The target is a helicase from Pseudomonadota, possibly just one domain of it.

Target sequence: MLKFKFLLWALAQMLQRKIKHSPDCAQYVGAKRLLFQIRTASGAGRHYVIENGAIQSFAGLSPNAQFTLSFTNAAKGFSILSAKDAQAAFIRGVGSKDLTISGDFREVMWFQGLTAFLQPPKIVSPYDRTAF

Starting antibody Fv, numbered sequentially along each chain: VH: EVKLQESGPSLVKPSQTLSLTCSVTGDSIKSDGWSWIRQFPGNRLEYMGFVDYDGDTYYNPSLKSRISITRDTSKNQYYLDLNSVTTEDTAVYYCANGGLDYWGQGTTVTVSS VL: DIELTQSPATLSVTPGNSVSISCRASQSVEYGYLLAMLFWYQQKSHESPRLLIKYGSDLESGIPSRFSGSGSGTDFTLSINSVETEDLAVYFCQQGLTYNKTFGGGTKLEIK

Predicted structure:
């Protein structure tokens, strides 16, 4: 769905902008090297590369991803990723099986720490704001 | 280095279909979304639509009944078809990536009898 | 559609002076509180548009630092400090918040 695809793209942009404008975030990232991906069960997704103090995203999946966040569908993925309290939403998503996490657990925890720099974001779909 | 180049006819008769090709070099078209934009005489820019990395299409509502954007990942090309053109479709046509970071040089299309 | 209104339509300036161009959106172009989906382009005669400013204020790589962007929500400004003769161009704002992206009407910068 376009909302979910846009959010996956926007995630990299928001994190990159945060790294650029927050010294604490830049220090947290440091010399980190990480490849991860976010997808739906049907296969739609993006992979992300953190390297050289920056984050980039790329269309599609990578066989080299160190962890994968997999959502049952795009609507569930959008709901969890755009939640005001991201950590609580991830926990509930795992418990309800709307989110499956696979791969290196230590890297997932590091990533949760990175996303904390976006808190408290009010991440909304552009289409929700344009539906007035 | 990503480069985009438009190609196609420079003159199209009214009621015909305008068909343009954008050739992309320096990256795979599967790695991004790809847009068509046109610029009318007098400088006004109009976003026409795009095809995303999964092949899904999104069109300007004003063109929805007449526009088709397709791609051929094996040729690393994407295409614009605009049906039933009139003289009001005379413009410079640009291809660009989804984020509009990279633009082609543009190709002038005149619709005239 | 989100309508973008640029002002002025034409600006005439002596080299070395500074100018500002306004872009006003009919509704907010903010994605969350972190991304103003507002972009500025320069188009010189017989060229395609060139990206100058991303997200309202972020200078694109390779663009001279005399260009800057500011603003939020619905009101944005492109500033050119110490205009040079090579800055003769038309300048456009563009919103990328909606899939049907829209452009401002353009501002023609003329050099006296």
């Amino acid at each position: 769905m376009l909302k979910f695809k846009f959010l996956l793209w926007a995630l990299a942009q928001m994190l990159q902008r945060k790294i650029k404008h927050s010294p604490d975030c830049a220090q947290y990232v440091g010399a980190k090297r990480l490849l991860f991906q976010i997808r739906t069960a049907s296969g739609a997704g993006r992979h992300y590369v953190i390297e050289n103090g920056a984050i980039q995203s790329f269309a599609g999946l990578s066989p080299n991803a160190q962890f994968t966040l997999s959502f049952t569908n795009a609507a569930k993925g959008f709901s969890i990723l755009s939640a005001k309290d991201a950590q609580a939403a991830f926990i509930r998503g795992v418990g309800s099986k709307d989110l499956t996490i696979s791969g290196d657990f230590r890297e997932v925890m590091w990533f949760q720490g990175l996303t904390a720099f976006l808190q408290p974001p009010k991440i909304v779909s552009p289409y929700d704001r344009t539906a007035f | 280095e990503v480069k985009l180049q438009e190609s196609g006819p420079s003159l199209v008769k009214p009621s015909q279909t305008l068909s343009l090709t954008c050739s992309v070099t320096g990256d795979s078209i599967k790695s991004d979304g790809w847009s068509w934009i046109r610029q009318f005489p007098g400088n006004r820019l109009e976003y026409m639509g795009f095809v995303d990395y999964d092949g899904d299409t999104y069109y300007n509502p004003s063109l929805k009944s007449r526009i088709s954007i397709t791609r051929d990942t094996s040729k690393n090309q994407y295409y614009l078809d605009l049906n039933s053109v009139t003289t009001e479709d005379t413009a410079v046509y640009y291809c660009a990536n989804g984020g509009l970071d990279y633009w082609g040089q543009g190709t002038t299309v005149t619709v005239s009898s | 559609d989100i309508e973008l209104t640029q002002s002025p339509a034409t600006l005439s300036v002596t080299p070395g002076n500074s100018v500002s161009i306004s872009c006003r959106a009919s509704q907010s172009v903010e994605y969350g509180y972190l991304l103003a989906m507002l972009f500025w382009y320069q188009q010189k005669s017989h060229e395609s548009p060139r990206l100058l400013i991303k997200y309202g204020s972020d200078l694109e790589s390779g663009i001279p630092s005399r260009f800057s962007g500011s603003g939020s929500g619905t009101d944005f400004t492109l500033s050119i400090n110490s205009v040079e003769t090579e800055d003769l161009a038309v300048y456009f704002c563009q919103q990328g918040l909606t899939y049907n992206k829209t452009f401002g009407g353009g501002t023609k910068l003329e050099i006296k």

All structures here are computed, and every change in binding is a model's prediction about the interface, not a measurement.

Step 1 is L:Y31W, in CDR-L1 (H: and L: mark the binder's heavy and light chains; unprefixed residues are the target's). The tyrosine lies against F6, A10 and M14 on the target's N-terminal helix. What L:Y31W does, basically, is sharply reduce predicted binding. The model cannot place the variant reliably, so there are no new contacts to read. Tryptophan's double ring may be too large for this spot. The tyrosine stays.

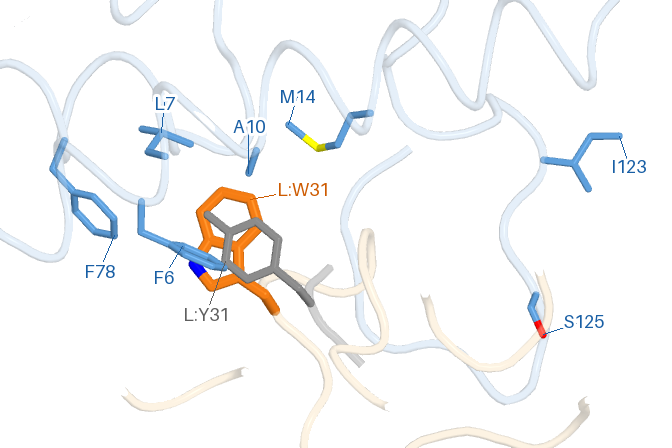
L:Y31W near target F6, L7, A10 and M14, with the old side chain gray, the new one orange and target residues blue. Throughout, dashed lines are the polar contacts of just the one model drawn; the text goes by what most predictions agree on, which may be fewer bonds.

Step 2 is L:L35W, in the same loop, where the leucine rests on Q13 and M14. After L:L35W, the predicted affinity is much lower. Again no dependable binding mode emerges. A rigid indole probably cannot fit where leucine sits against the helix, and the edit is dropped.

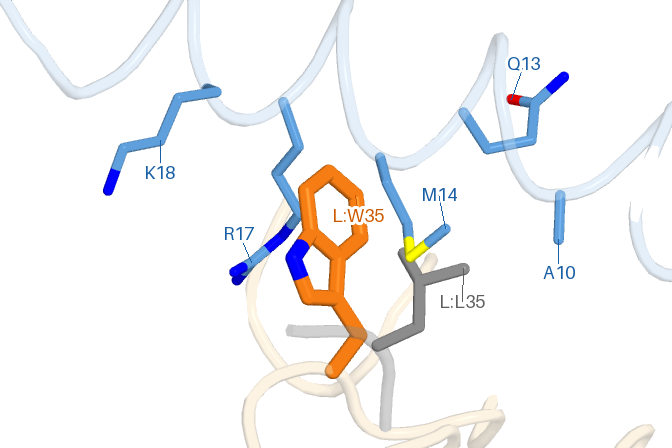
L:L35W laid onto the earlier design's pose, beside target Q13, M14 and R17.

Step 3 is L:S57D, in CDR-L2. The serine only grazes R17. Under L:S57D, predicted affinity goes up. The aspartate forms a salt bridge with R17, and its neighbor L:D58 gains one with K20. This end of the helix is positively charged, so an added carboxylate likely supplies a complementary partner. This becomes the running best.

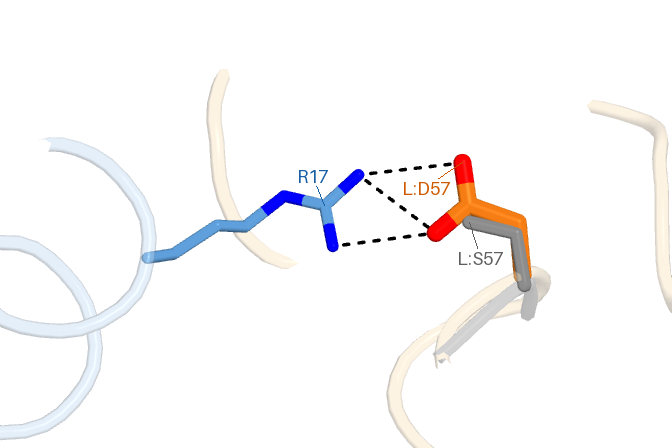
L:S57D beside target R17.

Step 4 is L:Y33E. This CDR-L1 tyrosine covers L118, Q119, P120 and P121 and hydrogen-bonds to the backbone of Q119. The modelled grip of the variant neither tightens nor loosens appreciably. Glutamate makes no lasting contact, and H:Y53 comes away from K5. Those tyrosine contacts look extensive but apparently contribute little. The running best is unchanged.

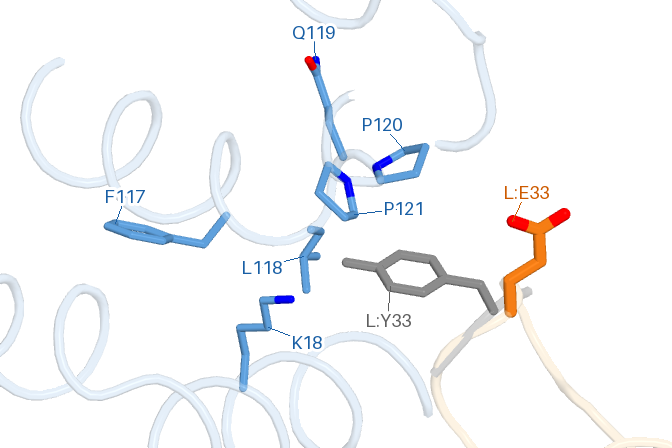
L:Y33E beside target L118, Q119, P120 and P121.

Step 5 pairs H:Y53R with L:L35M. The CDR-H2 tyrosine lies against K5 and A59, and the leucine against A10, Q13 and M14. The predicted call is that the pair greatly reduces binding. No credible complex is found. Arginine could be repelled by K5, and methionine may fill the leucine's place poorly, but we cannot separate the two effects. Neither edit is kept.

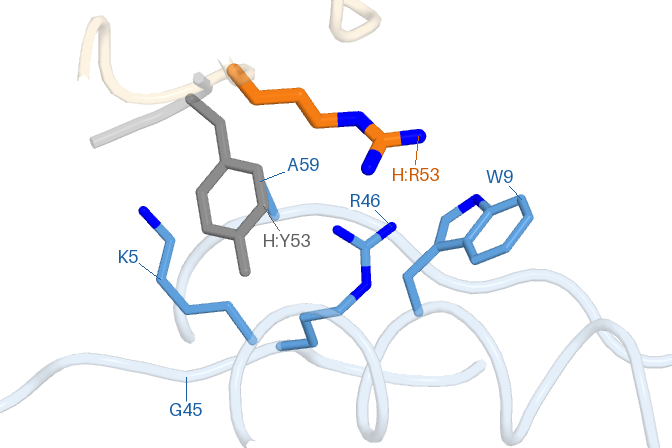
H:Y53R near target K5, R46 and A59.

Step 6 is L:L97V, in CDR-L3, where the leucine just brushes F6. As far as predicted binding goes, L:L97V is detrimental. The shorter valine has no persistent target contact, and L:Y55 loses its packing against Q13. The leucine may help support the surrounding loops, which would make it more useful than its light contact suggests. It stays.

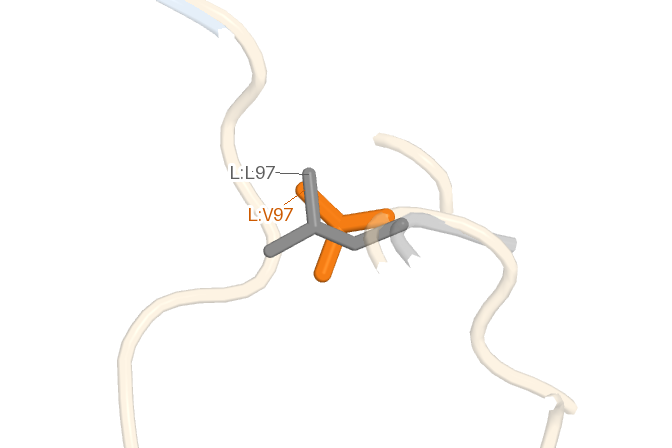
L:L97V, with no target residue near enough to be drawn.

Step 7 combines L:M37F, L:D57E and L:D58N. The methionine sits against F6 and W9; L:D57 pairs with R17, and L:D58 with both R17 and K20. What these edits do is cut predicted binding severely, leaving no trustworthy pose. The phenyl ring may crowd the target's aromatics, and asparagine removes a charge facing the basic patch. No single edit can be blamed, and all are discarded.

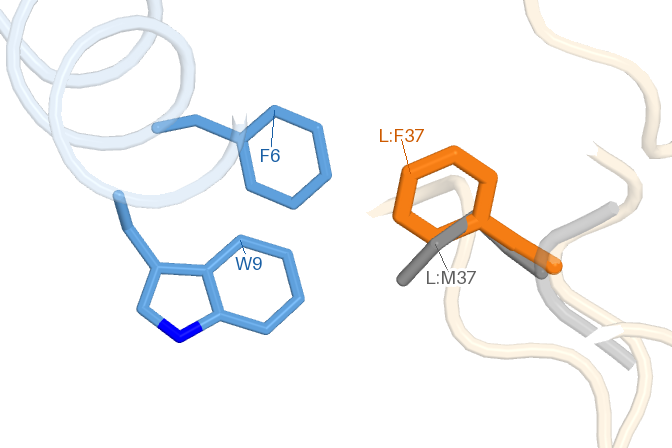
L:M37F laid onto the earlier design's pose, beside target F6 and W9.

Step 8 combines L:Y31F, L:L34F and L:D57S. The tyrosine contacts F6, A10 and M14, the leucine touches M14 and hydrogen-bonds to R17 through its backbone, and the aspartate pairs with R17. After these edits, the expected affinity is lower. L:F31 keeps its predecessor's contacts and adds L7, L:F34 trades M14 for K18, and L:Y55 now leans on R17. But L:S57 offers R17 only a hydrogen bond, and L:D58 loses K20. Undoing step 3 is a plausible cause, though the phenylalanines may contribute. The running best stands.

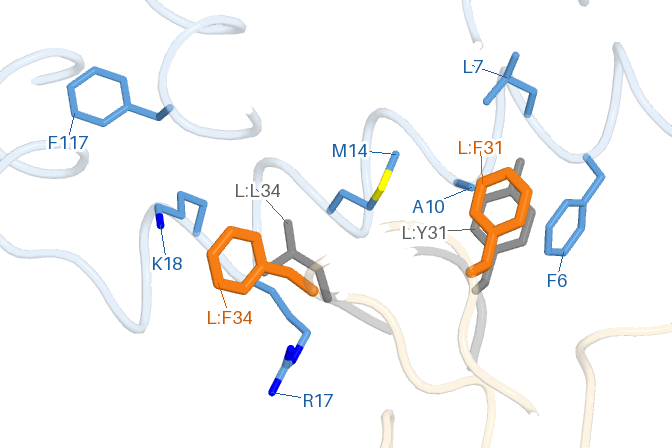
L:Y31F and L:L34F among target F6, L7, A10, M14, R17 and K18.

Step 9 is L:L35F, replacing the leucine that meets A10, Q13 and M14. Under L:L35F, computed affinity goes down steeply. The model settles on no reliable arrangement. Tryptophan and phenylalanine each fare badly here, as does the pair containing methionine, which suggests a site that needs leucine's shape as well as its hydrophobicity. Leucine is retained.

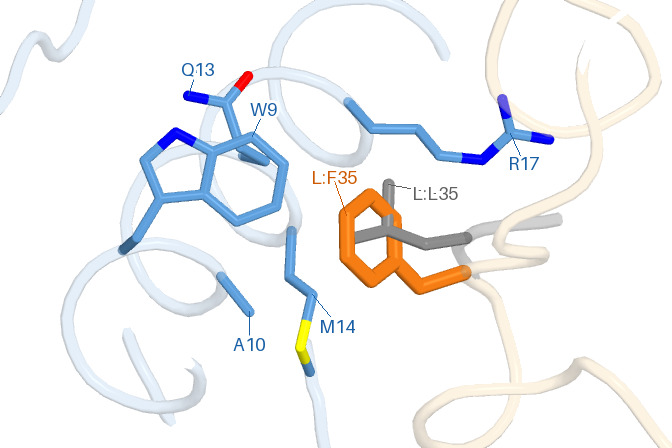
L:L35F beside target A10, Q13, M14 and R17.

Step 10 makes three CDR-L1 edits: L:G32F, L:Y33D and L:A36P. The glycine and alanine have no regular target contact, while the tyrosine covers L118 through P121. The variant's predicted grip on the target tightens. L:F32 reaches L7 and S82, L:P36 meets R17, and L:D33 makes no stable contact. L:Y31 adds L7, and L:Y55 gains a backbone hydrogen bond to R17, although the H:Y53 contact with K5 and the L:D58 bridge to R17 disappear. Extra nonpolar burial and a loop stiffened by proline are both reasonable explanations, but neither is isolated. All three edits enter the running best.

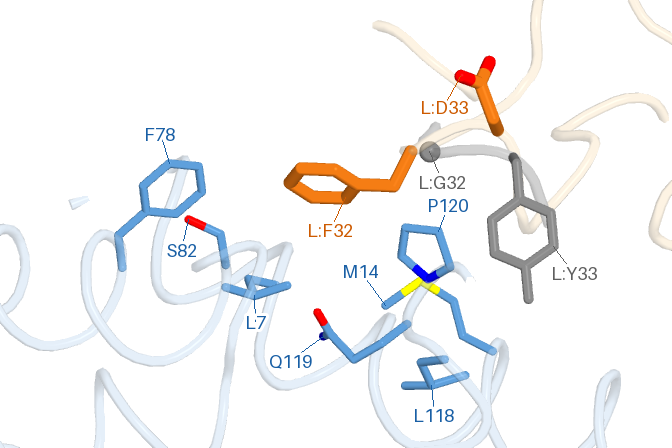
L:Y33D and L:G32F near target L7, M14, S82 and L118.

Step 11 combines H:D52I, L:Y31K and L:Y55I. The aspartate forms a salt bridge with K5, and L:Y31 covers F6, L7, A10 and M14. L:Y55 lies against W9 and Q13, with hydrogen bonds to Q13 and, through its backbone, R17. The prediction is a heavy loss of binding. The complex is too uncertain to inspect. Removing a charge pair and two aromatic rings at once offers several possible causes, and none of the edits is kept.

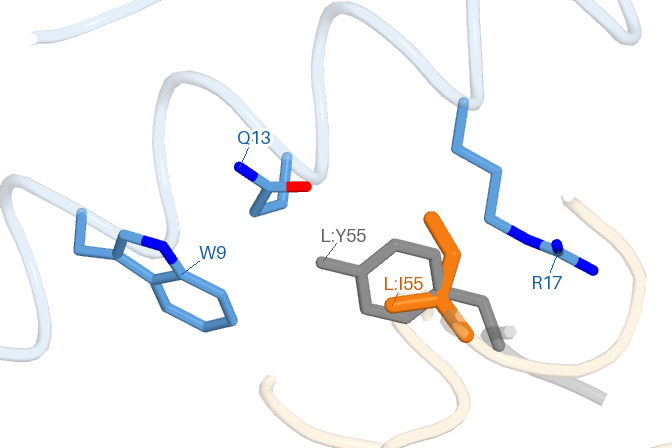
L:Y55I beside target W9, Q13 and R17.

Step 12 pairs L:M37L with L:Y99F. The methionine contacts F6 and W9, and the CDR-L3 tyrosine contacts L2. For predicted binding, the pair is beneficial. L:L37 keeps both partners, while L:F99 spreads across L2, K3 and F6. H:F50 takes over from H:Y58 against L2, and H:Y53 returns to K5. Losing the hydroxyl may let the ring settle into this largely nonpolar patch, though the leucine could matter too. Both are carried forward.

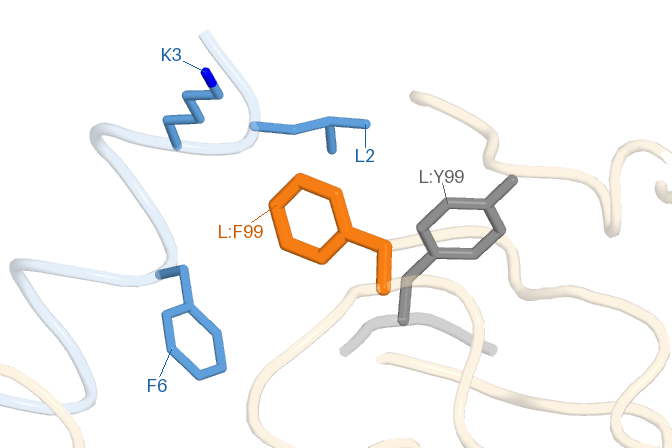
L:Y99F beside target L2, K3 and F6.

Step 13 combines H:G33D, L:F32L and L:D58E. The CDR-H1 glycine has no consistent contact, the phenylalanine now touches L7, M14 and S82, and the aspartate pairs with K20. What the trio does is leave predicted binding about as it was. L:E58 bridges both R17 and K20 and touches H21. Meanwhile L:L32 keeps only M14, L:Y31 loses M14, and H:D33 engages nothing steadily. Better charge pairing may offset poorer packing. The running best is unchanged.

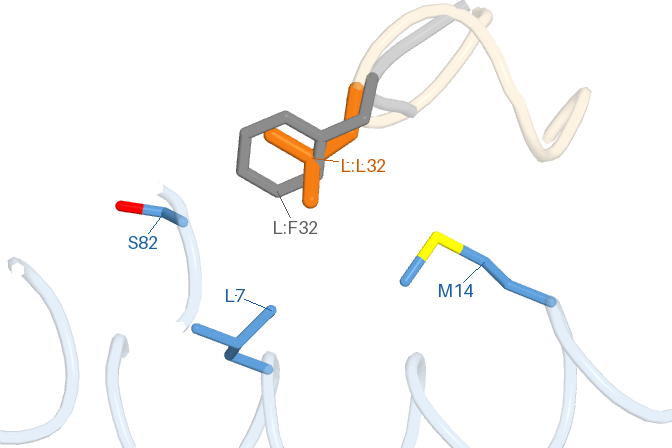
L:F32L near target L7, M14 and S82.

Step 14 is L:Y31K on its own, replacing the ring that covers F6, L7, A10 and M14. After L:Y31K, the modelled affinity is far lower. Lysine retains only F6, and L:L35 loses a contact with R17. A slender, charged chain probably cannot cover this hydrophobic surface, so this edit alone could account for step 11. Together with step 1, it suggests the site wants a ring of about tyrosine's size. Tyrosine remains.

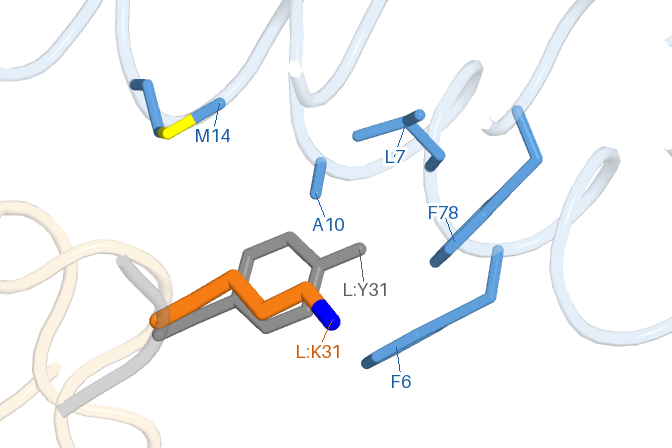
L:Y31K near target F6, L7, A10 and M14.

Step 15 combines H:K30T and H:G33D in CDR-H1 with H:G99T in CDR-H3. None of the old residues holds a sustained contact with the target. Under these edits, predicted affinity goes up. H:T99 rests against W9, H:T30 skims A59, and H:Y53 gains a hydrogen bond to the backbone of G45. H:D33 again has no firm partner. Threonine may fill a gap beside W9, and a more negative heavy chain may suit the region around K5, but the credit cannot be divided. All three join the running best.

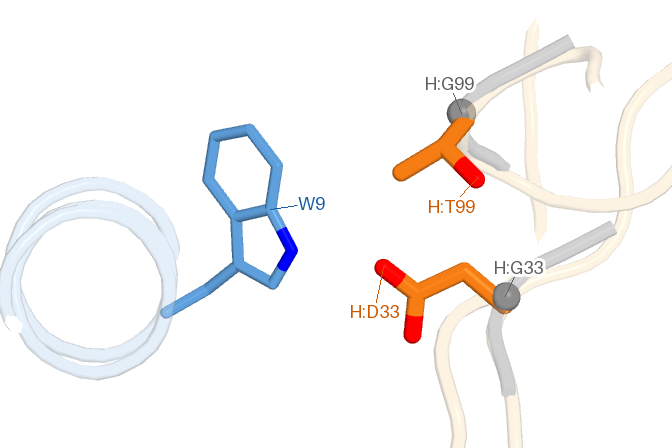
H:G99T and H:G33D, with target W9.

Step 16 is L:L34F by itself. The leucine now contacts M14 and L118. The variant's computed grip stays about the same. Phenylalanine keeps M14 and exchanges L118 for R17 and K18, apparently an even trade. Unlike L:L35 next door, this position seems to have room for a ring. The edit is not adopted.

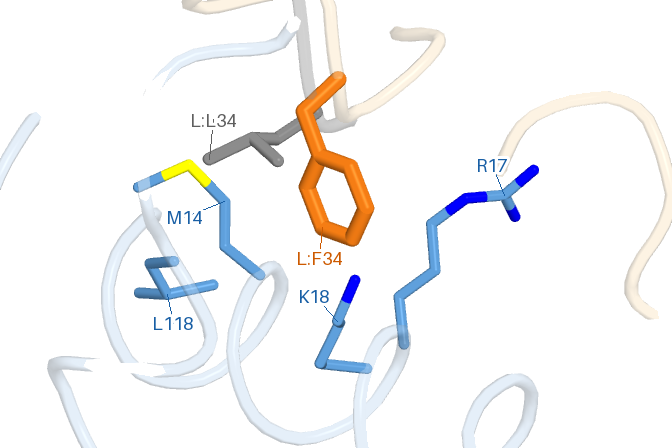
L:L34F beside target M14, R17, K18 and L118.

The best design overall is the one from step 15, carrying H:K30T, H:G33D, H:G99T, L:G32F, L:Y33D, L:A36P, L:M37L, L:S57D and L:Y99F. It is predicted to bind far better than the start, and its interface is modelled with confidence.

Final sequence: VH: EVKLQESGPSLVKPSQTLSLTCSVTGDSITSDDWSWIRQFPGNRLEYMGFVDYDGDTYYNPSLKSRISITRDTSKNQYYLDLNSVTTEDTAVYYCANGTLDYWGQGTTVTVSS VL: DIELTQSPATLSVTPGNSVSISCRASQSVEYFDLLPLLFWYQQKSHESPRLLIKYGDDLESGIPSRFSGSGSGTDFTLSINSVETEDLAVYFCQQGLTFNKTFGGGTKLEIK

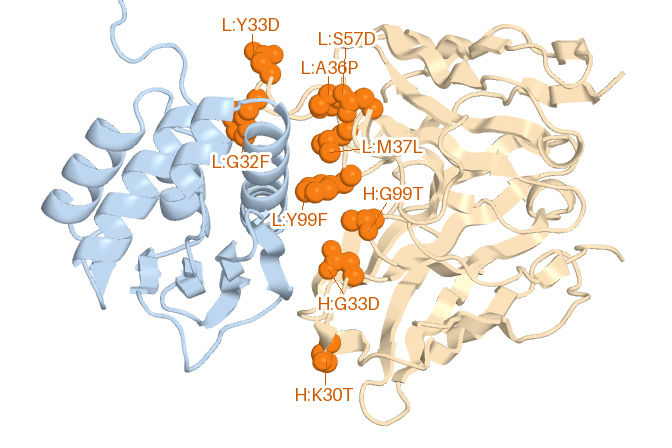
The whole final complex, with the target pale blue, the binder pale orange and side chains that differ from the start as orange spheres.

For this target, the predictions favor a binder that covers the nonpolar face of the N-terminal helix with closely fitted side chains. The strongest evidence is for tyrosine at L:31, over F6, L7, A10 and M14, and leucine at L:35, against Q13, M14 and R17. Leucine is also preferred to valine at L:97. Phenylalanines at L:32 and L:99, proline at L:36, leucine at L:37 and threonine at H:99 extend or maintain the packing, though each is supported only as part of a group.

Around that core, the predictions favor acidic side chains facing the target's positive charges: L:D57 for R17, L:D58 for K20, and H:D52, H:D54 and H:D56 for K5. Of these, only L:D57 is tested alone. H:Y53 and L:Y55 add both packing and hydrogen bonds, while L:33 and L:34 appear tolerant of change.

The predictions argue against tryptophan or lysine at L:31 and aromatic rings at L:35. Less directly, they also discourage removing the acids or placing a positive charge next to K5.